Nanobody substitutions against a PilZ domain-containing protein

The target was a PilZ domain-containing protein from Planctomycetota, and the sequence used may represent just one domain of it.

Target sequence: MKVKENDSDKRSNARLDLSLEISLPDQNGKTINISASGVYFEVITNDICAFAIGTTHPVKIAAITNTPGFEERKIRLNGNGCIVRSDIKEVTNRGNKLCIALKFKDVLGIVPNDI

Starting nanobody (VHH): QVQLVESGGGLVQAGGSLRLSCAASRSDIIIYIMGWYRQAPGKQRELVADIIGPDYLNYADSVKGRFTIARDNAKNTAYLQMNSLKPEDTAVYYCNAFVLGDSLENLWGQGTQVTVSS

Predicted structure:
Amino acid sequence: MKVKENDSDKRSNARLDLSLEISLPDQNGKTINISASGVYFEVITNDICAFAIGTTHPVKIAAITNTPGFEERKIRLNGNGCIVRSDIKEVTNRGNKLCIALKFKDVLGIVPNDI
Amino acid sequence: QVQLVESGGGLVQAGGSLRLSCAASRSDIIIYIMGWYRQAPGKQRELVADIIGPDYLNYADSVKGRFTIARDNAKNTAYLQMNSLKPEDTAVYYCNAFVLGDSLENLWGQGTQVTVSS
Repeated sequence: MKVKENDSDKRSNARLDLSLEISLPDQNGKTINISASGVYFEVITNDICAFAIGTTHPVKIAAITNTPGFEERKIRLNGNGCIVRSDIKEVTNRGNKLCIALKFKDVLGIVPNDI
Repeated sequence: QVQLVESGGGLVQAGGSLRLSCAASRSDIIIYIMGWYRQAPGKQRELVADIIGPDYLNYADSVKGRFTIARDNAKNTAYLQMNSLKPEDTAVYYCNAFVLGDSLENLWGQGTQVTVSS
């Protein structure tokens, strides 16, 4: 006989990929979406040439689980990808807002949690 | 959409063994973390064991040396071999996975009862 939790402890599947922190060596941004093959993200930067199509970048992506009843768990994914699209969407007083599509070269690795 | 399919629970005498399985329903995904939590009546859910990435294994102190977690990446399936079972291992065991396919998702199975009689 299965024992069910009450609704406050119920586990549910959760989508985690919206507005995650993404880091490149000298820049931080936010994901718009992520899949096994690539990431679409935005950055604000004065260095547009750093994000030219065809350039390869190491990326780190931080995700947070929001499983009800559990503390948040920070998951870090890392790997390398090649920029396949870079568009200037807005010029702001802090720099240019770029929307960037990056195709992963290999399966992103996971950094083990701080246990 | 991805589902976790669990099997392998049941009733067993103390000292016996069971093997739990948890399979992802799709093969075109990356599984970053896969493992089991358990919850006994009136108790908090606790991590039993998981595999992070290709080979980083975690076990609860209460199961070390008795339980072994393994993963068959070709089948997107994890196995929990439970040996030397004790009555205090009685619980519902839930598979959990963090996966990347069309999106990044945290998935839970429906739960499998394990009952260890004295």

The site included the target's loop from Lys10 to Leu16, the stretch from Ile34 to Ala36, a loop bearing Thr65, Thr67 and Phe70, and strands carrying Arg73, Ile75, Leu77, Ile110 and Pro112. Numbering runs sequentially along each chain and follows no antibody scheme.

All structures and binding effects described here were computed, not measured. Each step made substitutions in the parent, the best nanobody up to that point, and was judged against it.

1. Ser103Tyr, in CDR3, was predicted to be tolerated, with no clear gain. The ring lay against the target's Arg15, as the serine had, so the extra bulk found no new partner. The starting design remained the parent.

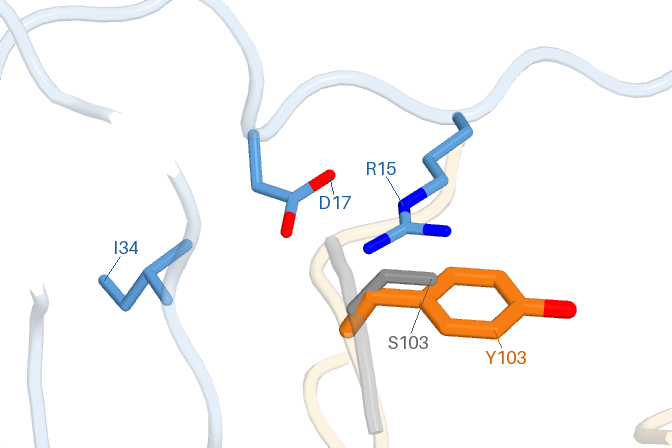
Ser103Tyr near target Arg15, Asp17 and Ile34, with the old side chain gray, the new one orange and target residues blue. Here and below, any dashes link polar atoms that lie close in one sampled model; the text follows the consensus of the predictions, so the two can differ.

2. Pro54Lys in CDR2 and Phe98Tyr in CDR3 together were predicted to stabilize the complex. Neither residue at 54 held a steady target contact. Phe98 had rested on the target's Thr65 and Ile75; tyrosine rested on Leu16 and Thr65 and added hydrogen bonds to the Thr67 side chain and the backbone of Asn66 and Thr67. A hydroxyl suits such a polar loop, but the pose also shifted, and neither substitution could be credited alone. Both were carried forward.

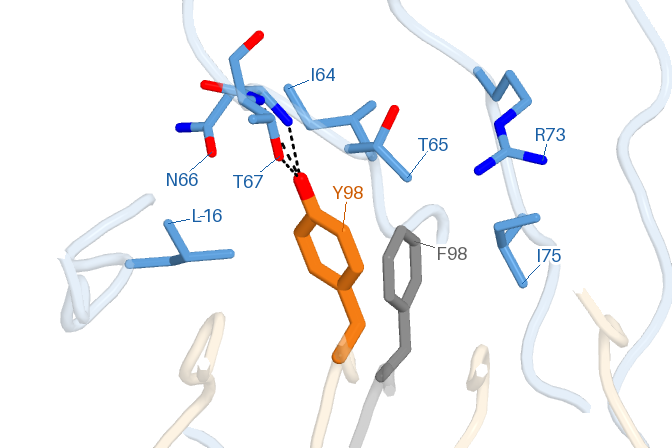
Phe98Tyr with target Leu16, Thr65, Asn66, Thr67 and Ile75.

3. Ile52Met in CDR2, combined with Leu107Met in CDR3, left the nanobody less likely to bind, by the model. Met52 kept isoleucine's contacts with the target's Ile75 and Pro112, whereas Met107 lost leucine's contact with the target's Asn13. Flexible methionines may have fitted less snugly than the branched residues, though their separate effects were unknown. The pair was dropped.

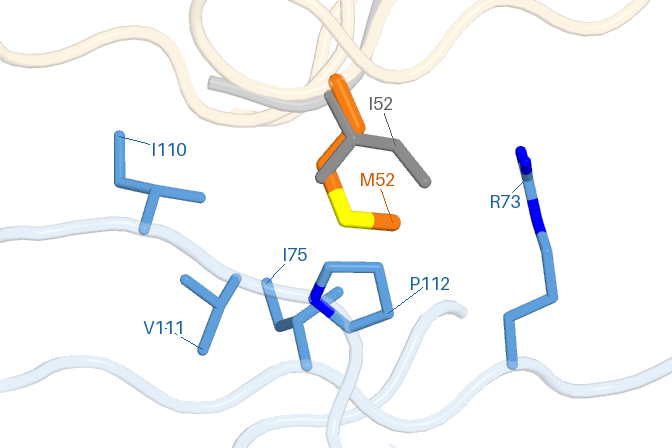
Ile52Met with target Ile75, Ile110, Val111 and Pro112.

4. Leu107Tyr was predicted to be severely damaging and was discarded. Leucine had sat against the target's Asn13, which the tyrosine only grazed, and the nanobody's Tyr32 lost contact with the target's Ala63. Leucine's shape probably suited this spot better, although such small contact changes hardly explained so large a penalty.

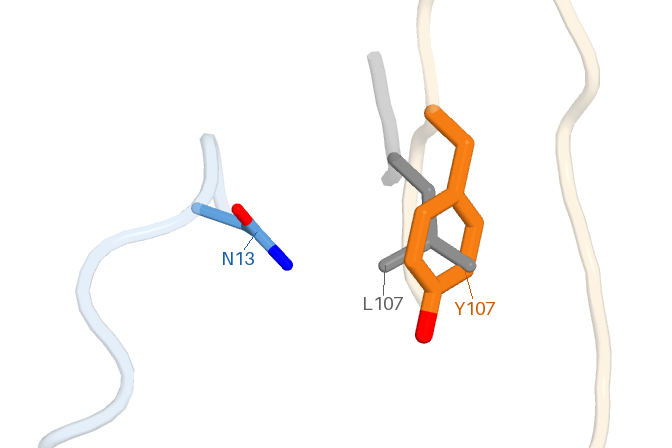
Leu107Tyr beside target Asn13.

5. Tyr98Gln and Asp102Asn, both in CDR3, were together predicted to destabilize the complex. Glutamine still hydrogen-bonded to the target's Asn66 and Thr67 but gave up the ring's packing on Leu16 and Thr65 and its bond to the Thr67 backbone. Asn102 reached the target's Asn33, while the nanobody's Leu100 slipped off the target's Ser35 and Ala36. Lost nonpolar packing was a plausible cause, though it could not be assigned to either substitution. Neither was kept.

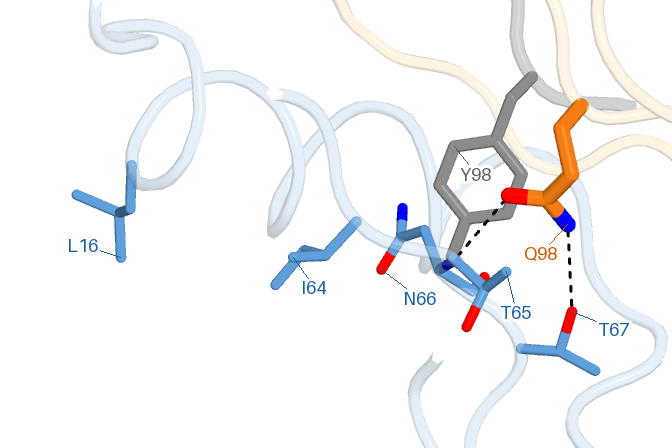
Tyr98Gln with target Leu16, Thr65, Asn66 and Thr67.

6. With Tyr56Arg in CDR2, the model judged binding less likely. Tyrosine had covered the target's Val111 and Pro112. Arginine kept Pro112 and formed a salt bridge with Asp114, but left Val111, and the nanobody's Ile52 lost its contact with Pro112. A charge pair, which competes with water, apparently did not repay the lost hydrophobic contact. Tyr56 stayed.

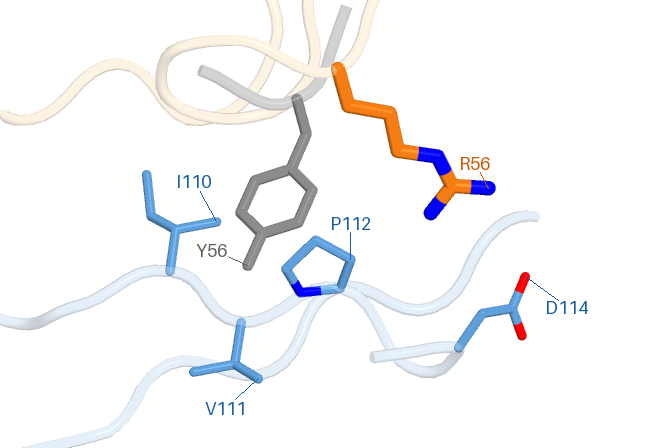
Tyr56Arg with target Val111, Pro112 and Asp114.

7. Tyr32Phe, in CDR1, was predicted to be roughly neutral. Tyrosine had touched the target's Ala63, Ile75, Leu77 and Ile110, and phenylalanine retained only Leu77 and Ile110. The hydroxyl therefore seemed to add little on this hydrophobic patch. The parent was unchanged.

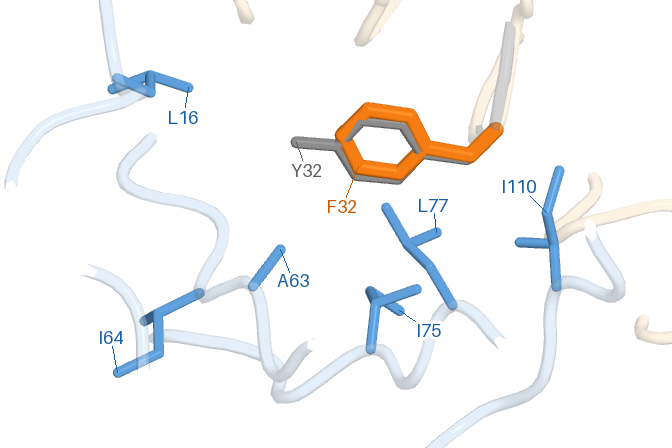
Tyr32Phe with target Ala63, Ile75, Leu77 and Ile110.

8. Tyr32Leu was predicted to be advantageous and became part of the parent. Leucine gave up the target's Ala63 and Ile75 and kept Leu77 and Ile110, just as phenylalanine had, so the contacts alone did not explain the gain. A smaller aliphatic side chain may have nestled among these aliphatic target residues more easily than a rigid ring.

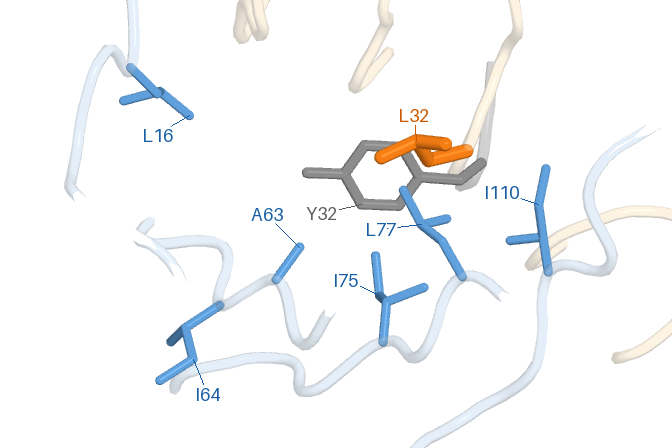
Tyr32Leu with target Ala63, Ile75, Leu77 and Ile110.

9. Ile52Asp made the nanobody far less likely to bind, by the model. Isoleucine had lain on the target's Val111 and Pro112; aspartate instead paired with Arg73 and touched Ile75. The pose shifted, and the nanobody's Tyr56 also lost Val111 and Pro112. Stripping water from a carboxylate beside nonpolar residues, while leaving that patch uncovered, probably cost much more than the salt bridge returned. Ile52 was retained.

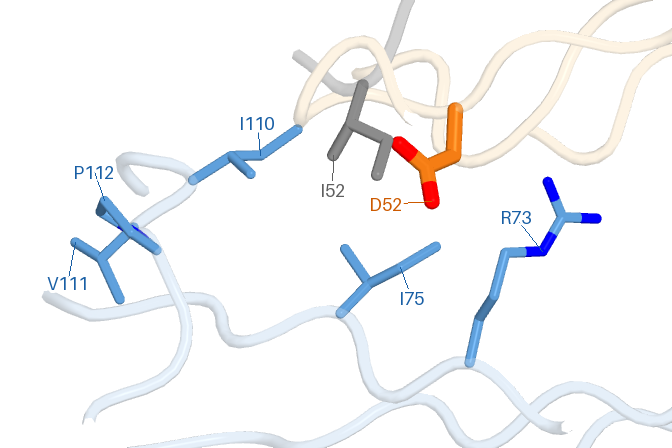
Ile52Asp with target Arg73, Ile75, Val111 and Pro112.

10. Tyr56Trp left the predicted stability essentially unchanged and was not adopted. Tryptophan covered the target's Val111 and Pro112 as tyrosine had. Alongside the arginine result, this suggested that an aromatic face suited the patch and that enlarging it added nothing.

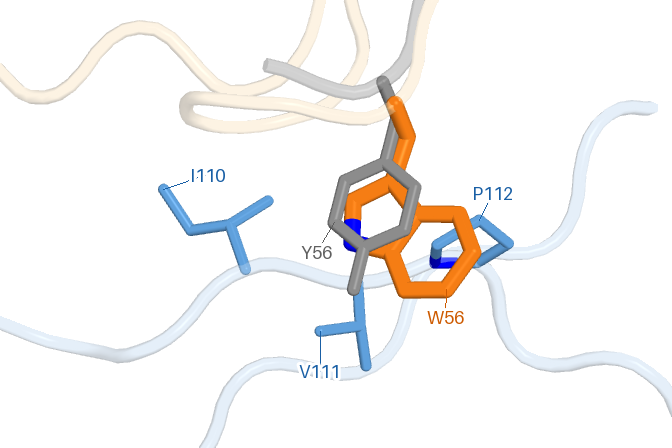
Tyr56Trp with target Ile110, Val111 and Pro112.

11. Ser103Gly was predicted to be tolerated, without benefit. Serine in this parent had only brushed the target's Arg15 and Ile34, whereas glycine made a main-chain hydrogen bond with Ile34. The new bond may have been offset by glycine's flexibility. Since tyrosine had also been neutral, side-chain size seemed unimportant here, and serine stayed.

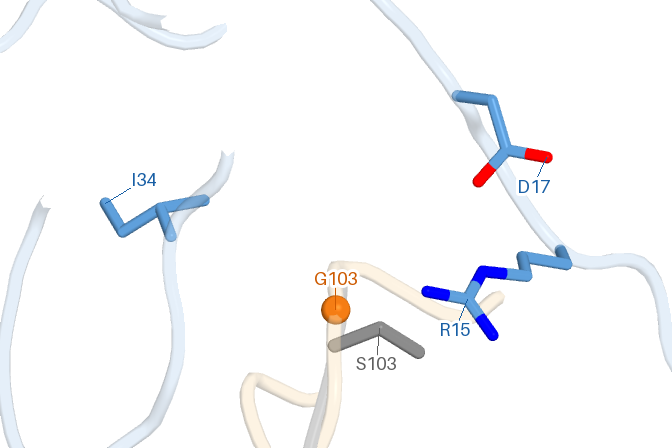
Ser103Gly near target Arg15, Asp17 and Ile34.

12. By the model, Asp102Gln made binding neither more nor less likely. Both side chains merely skimmed the target's Ile34 and Ser35, so removing the charge probably disturbed little. The parent kept its aspartate.

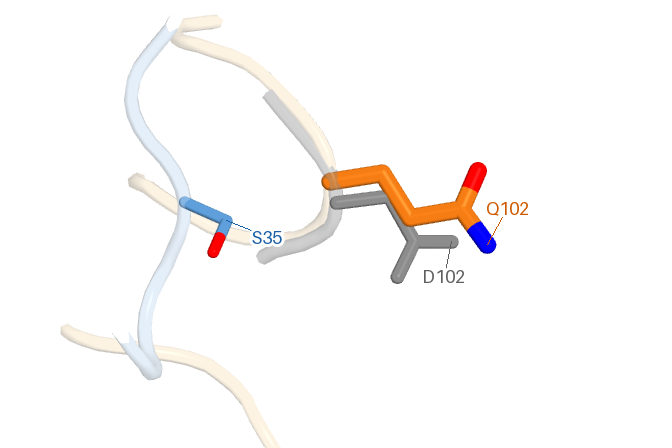
Asp102Gln beside target Ser35.

13. Tyr98Leu had no clear predicted effect and was not carried forward. Leucine preserved the packing on the target's Thr65 but could not make tyrosine's hydrogen bonds to Thr67. Those bonds thus appeared dispensable in this parent. Glutamine in step 5 had kept hydrogen bonds and lost the packing, which hinted that covering Thr65 mattered more, though that step included a second substitution.

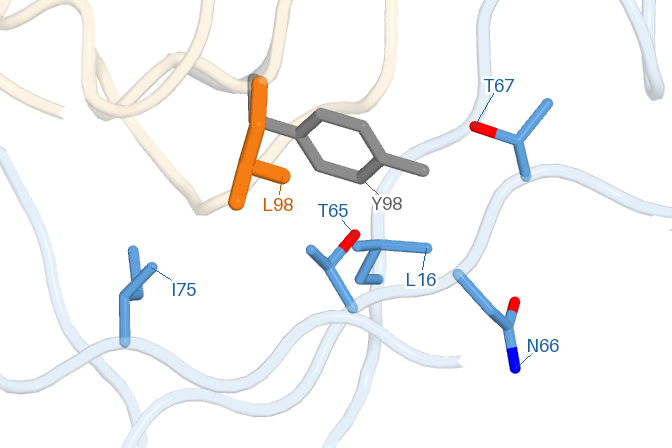
Tyr98Leu with target Leu16, Thr65 and Thr67.

14. Ile29Thr, in CDR1, was predicted to be damaging and was set aside. Isoleucine had made only marginal contact with the target's Ala36, and threonine made no lasting contact. So slight a loss explained little; the more hydrophobic isoleucine may have helped hold the loop in shape.

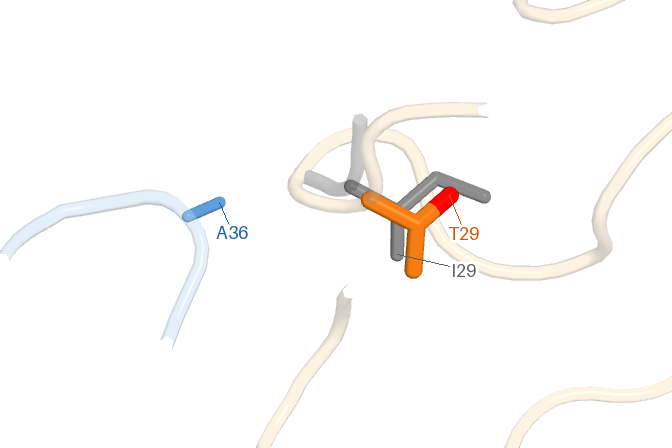
Ile29Thr near target Ala36.

15. Leu100Arg, in CDR3, was predicted to destabilize the complex greatly. Leucine had fitted against the target's Ile34, Ser35 and Ala36. With arginine, the nanobody could not be placed reliably, so no new contacts could be described. A long, charged side chain was probably hard to accommodate against this small, uncharged patch, and leucine stayed.

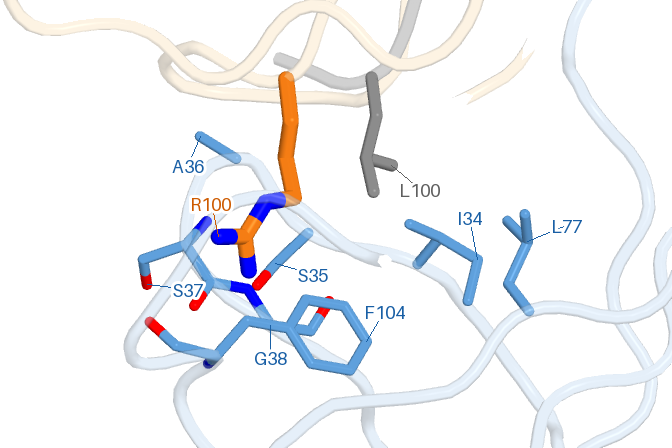
Leu100Arg with target Ile34, Ser35, Ala36, Leu77 and Phe104.

16. Leu32His in CDR1 and Asn106Thr in CDR3 were jointly predicted to be very damaging. Histidine kept the target's Ile110 but traded Leu77 for Thr65 and Ile75, while Thr106 settled on the target's Thr67, which asparagine had hardly reached. The pose moved, shifting the nanobody's Leu100 from the target's Ser35 and Ala36 to Leu16 and Leu18. A polar ring on the hydrophobic patch was a plausible cause, but it was not tested alone. Both substitutions were rejected.

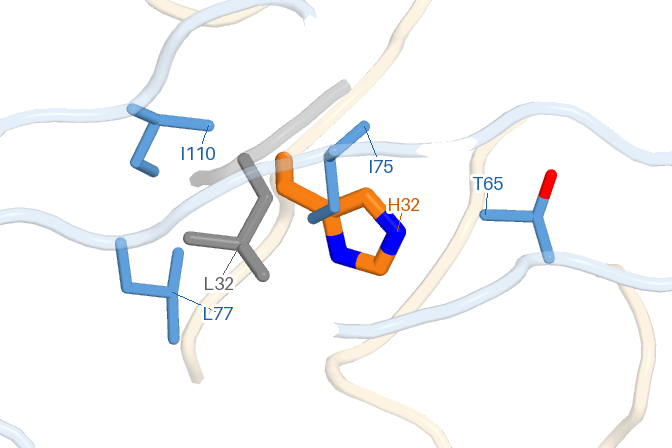
Leu32His with target Thr65, Ile75, Leu77 and Ile110.

17. Met34Thr, in CDR1, made the nanobody more likely to bind, by the model, and entered the parent. Neither side chain steadily touched the target. Around it, the nanobody's Ile30 and Ile52 gained contact with the target's Ile110 as Leu32 lost it, and framework Arg45 reached the target's Arg11. The benefit was presumably indirect, perhaps a change in internal packing that reseated the loops.

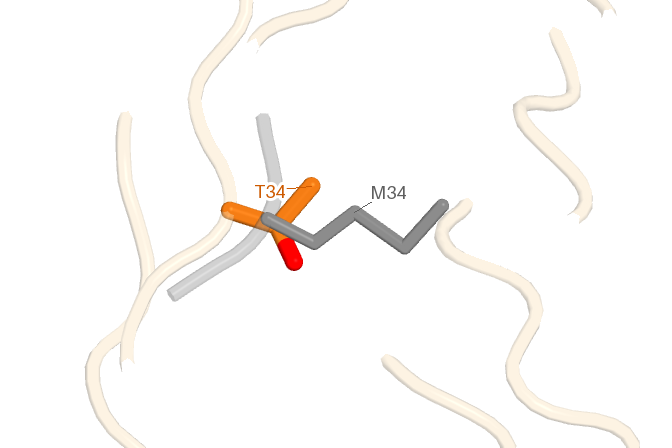
Met34Thr, with no target residue close enough to be drawn.

18. For Leu32Ile, the prediction was a less stable complex, and leucine was kept. Both isomers touched the target's Ile75 and Leu77, but the nanobody's Ile30 lost contact with the target's Ile110. Isoleucine branches closer to the backbone and may have nudged CDR1, suggesting that shape mattered here as well as hydrophobicity.

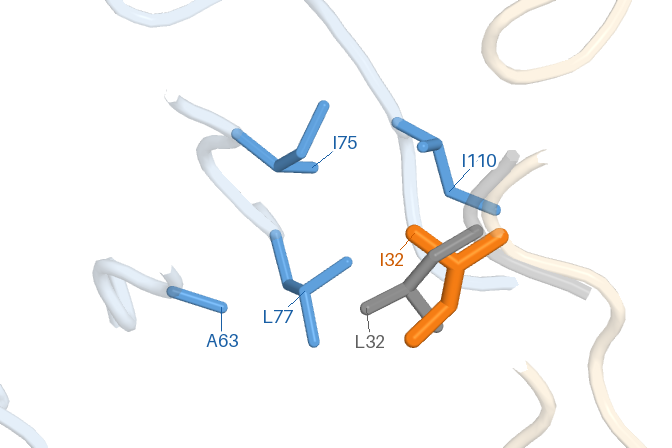
Leu32Ile with target Ala63, Ile75, Leu77 and Ile110.

The best design overall came from step 17 and carried Tyr32Leu, Met34Thr, Pro54Lys and Phe98Tyr. By the model, it was far more likely to bind than the starting nanobody, and its interface was predicted with confidence.

Final nanobody: QVQLVESGGGLVQAGGSLRLSCAASRSDIIILITGWYRQAPGKQRELVADIIGKDYLNYADSVKGRFTIARDNAKNTAYLQMNSLKPEDTAVYYCNAYVLGDSLENLWGQGTQVTVSS

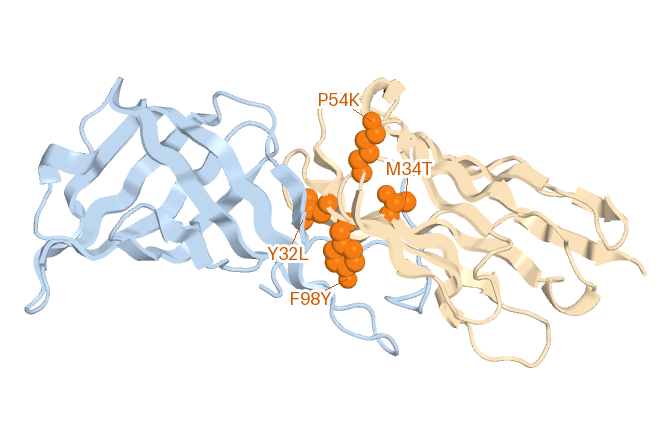
The final complex, with the target pale blue, the nanobody pale orange and side chains that differ from the start as orange spheres.

The predictions favored a binder that covered this target's nonpolar patches with well-fitting side chains. That meant leucine at 32 against the target's Ile75 and Leu77, isoleucine at 52 and an aromatic residue at 56 over Val111 and Pro112, and leucine at 100 against Ile34 to Ala36. Tyrosine or leucine served at 98 against the target's Thr65, and leucine was preferred at 107 beside Asn13. Threonine at 34 and isoleucine at 29 appeared to help indirectly, while 102 and 103 accepted varied side chains.

The final model also relied on contacts whose importance was never tested directly. The nanobody's Gly101, Leu104 and Asn106 made main-chain hydrogen bonds with the target's Ala36, Leu16 and Ala14, its Asp50 paired with the target's Arg73, and its framework Tyr37, Arg45 and Leu47 surrounded the target's Phe70.

The predictions disfavored tyrosine at 107, threonine at 29, isoleucine at 32, and charged replacements at 52, 56 or 100, even where a new salt bridge formed.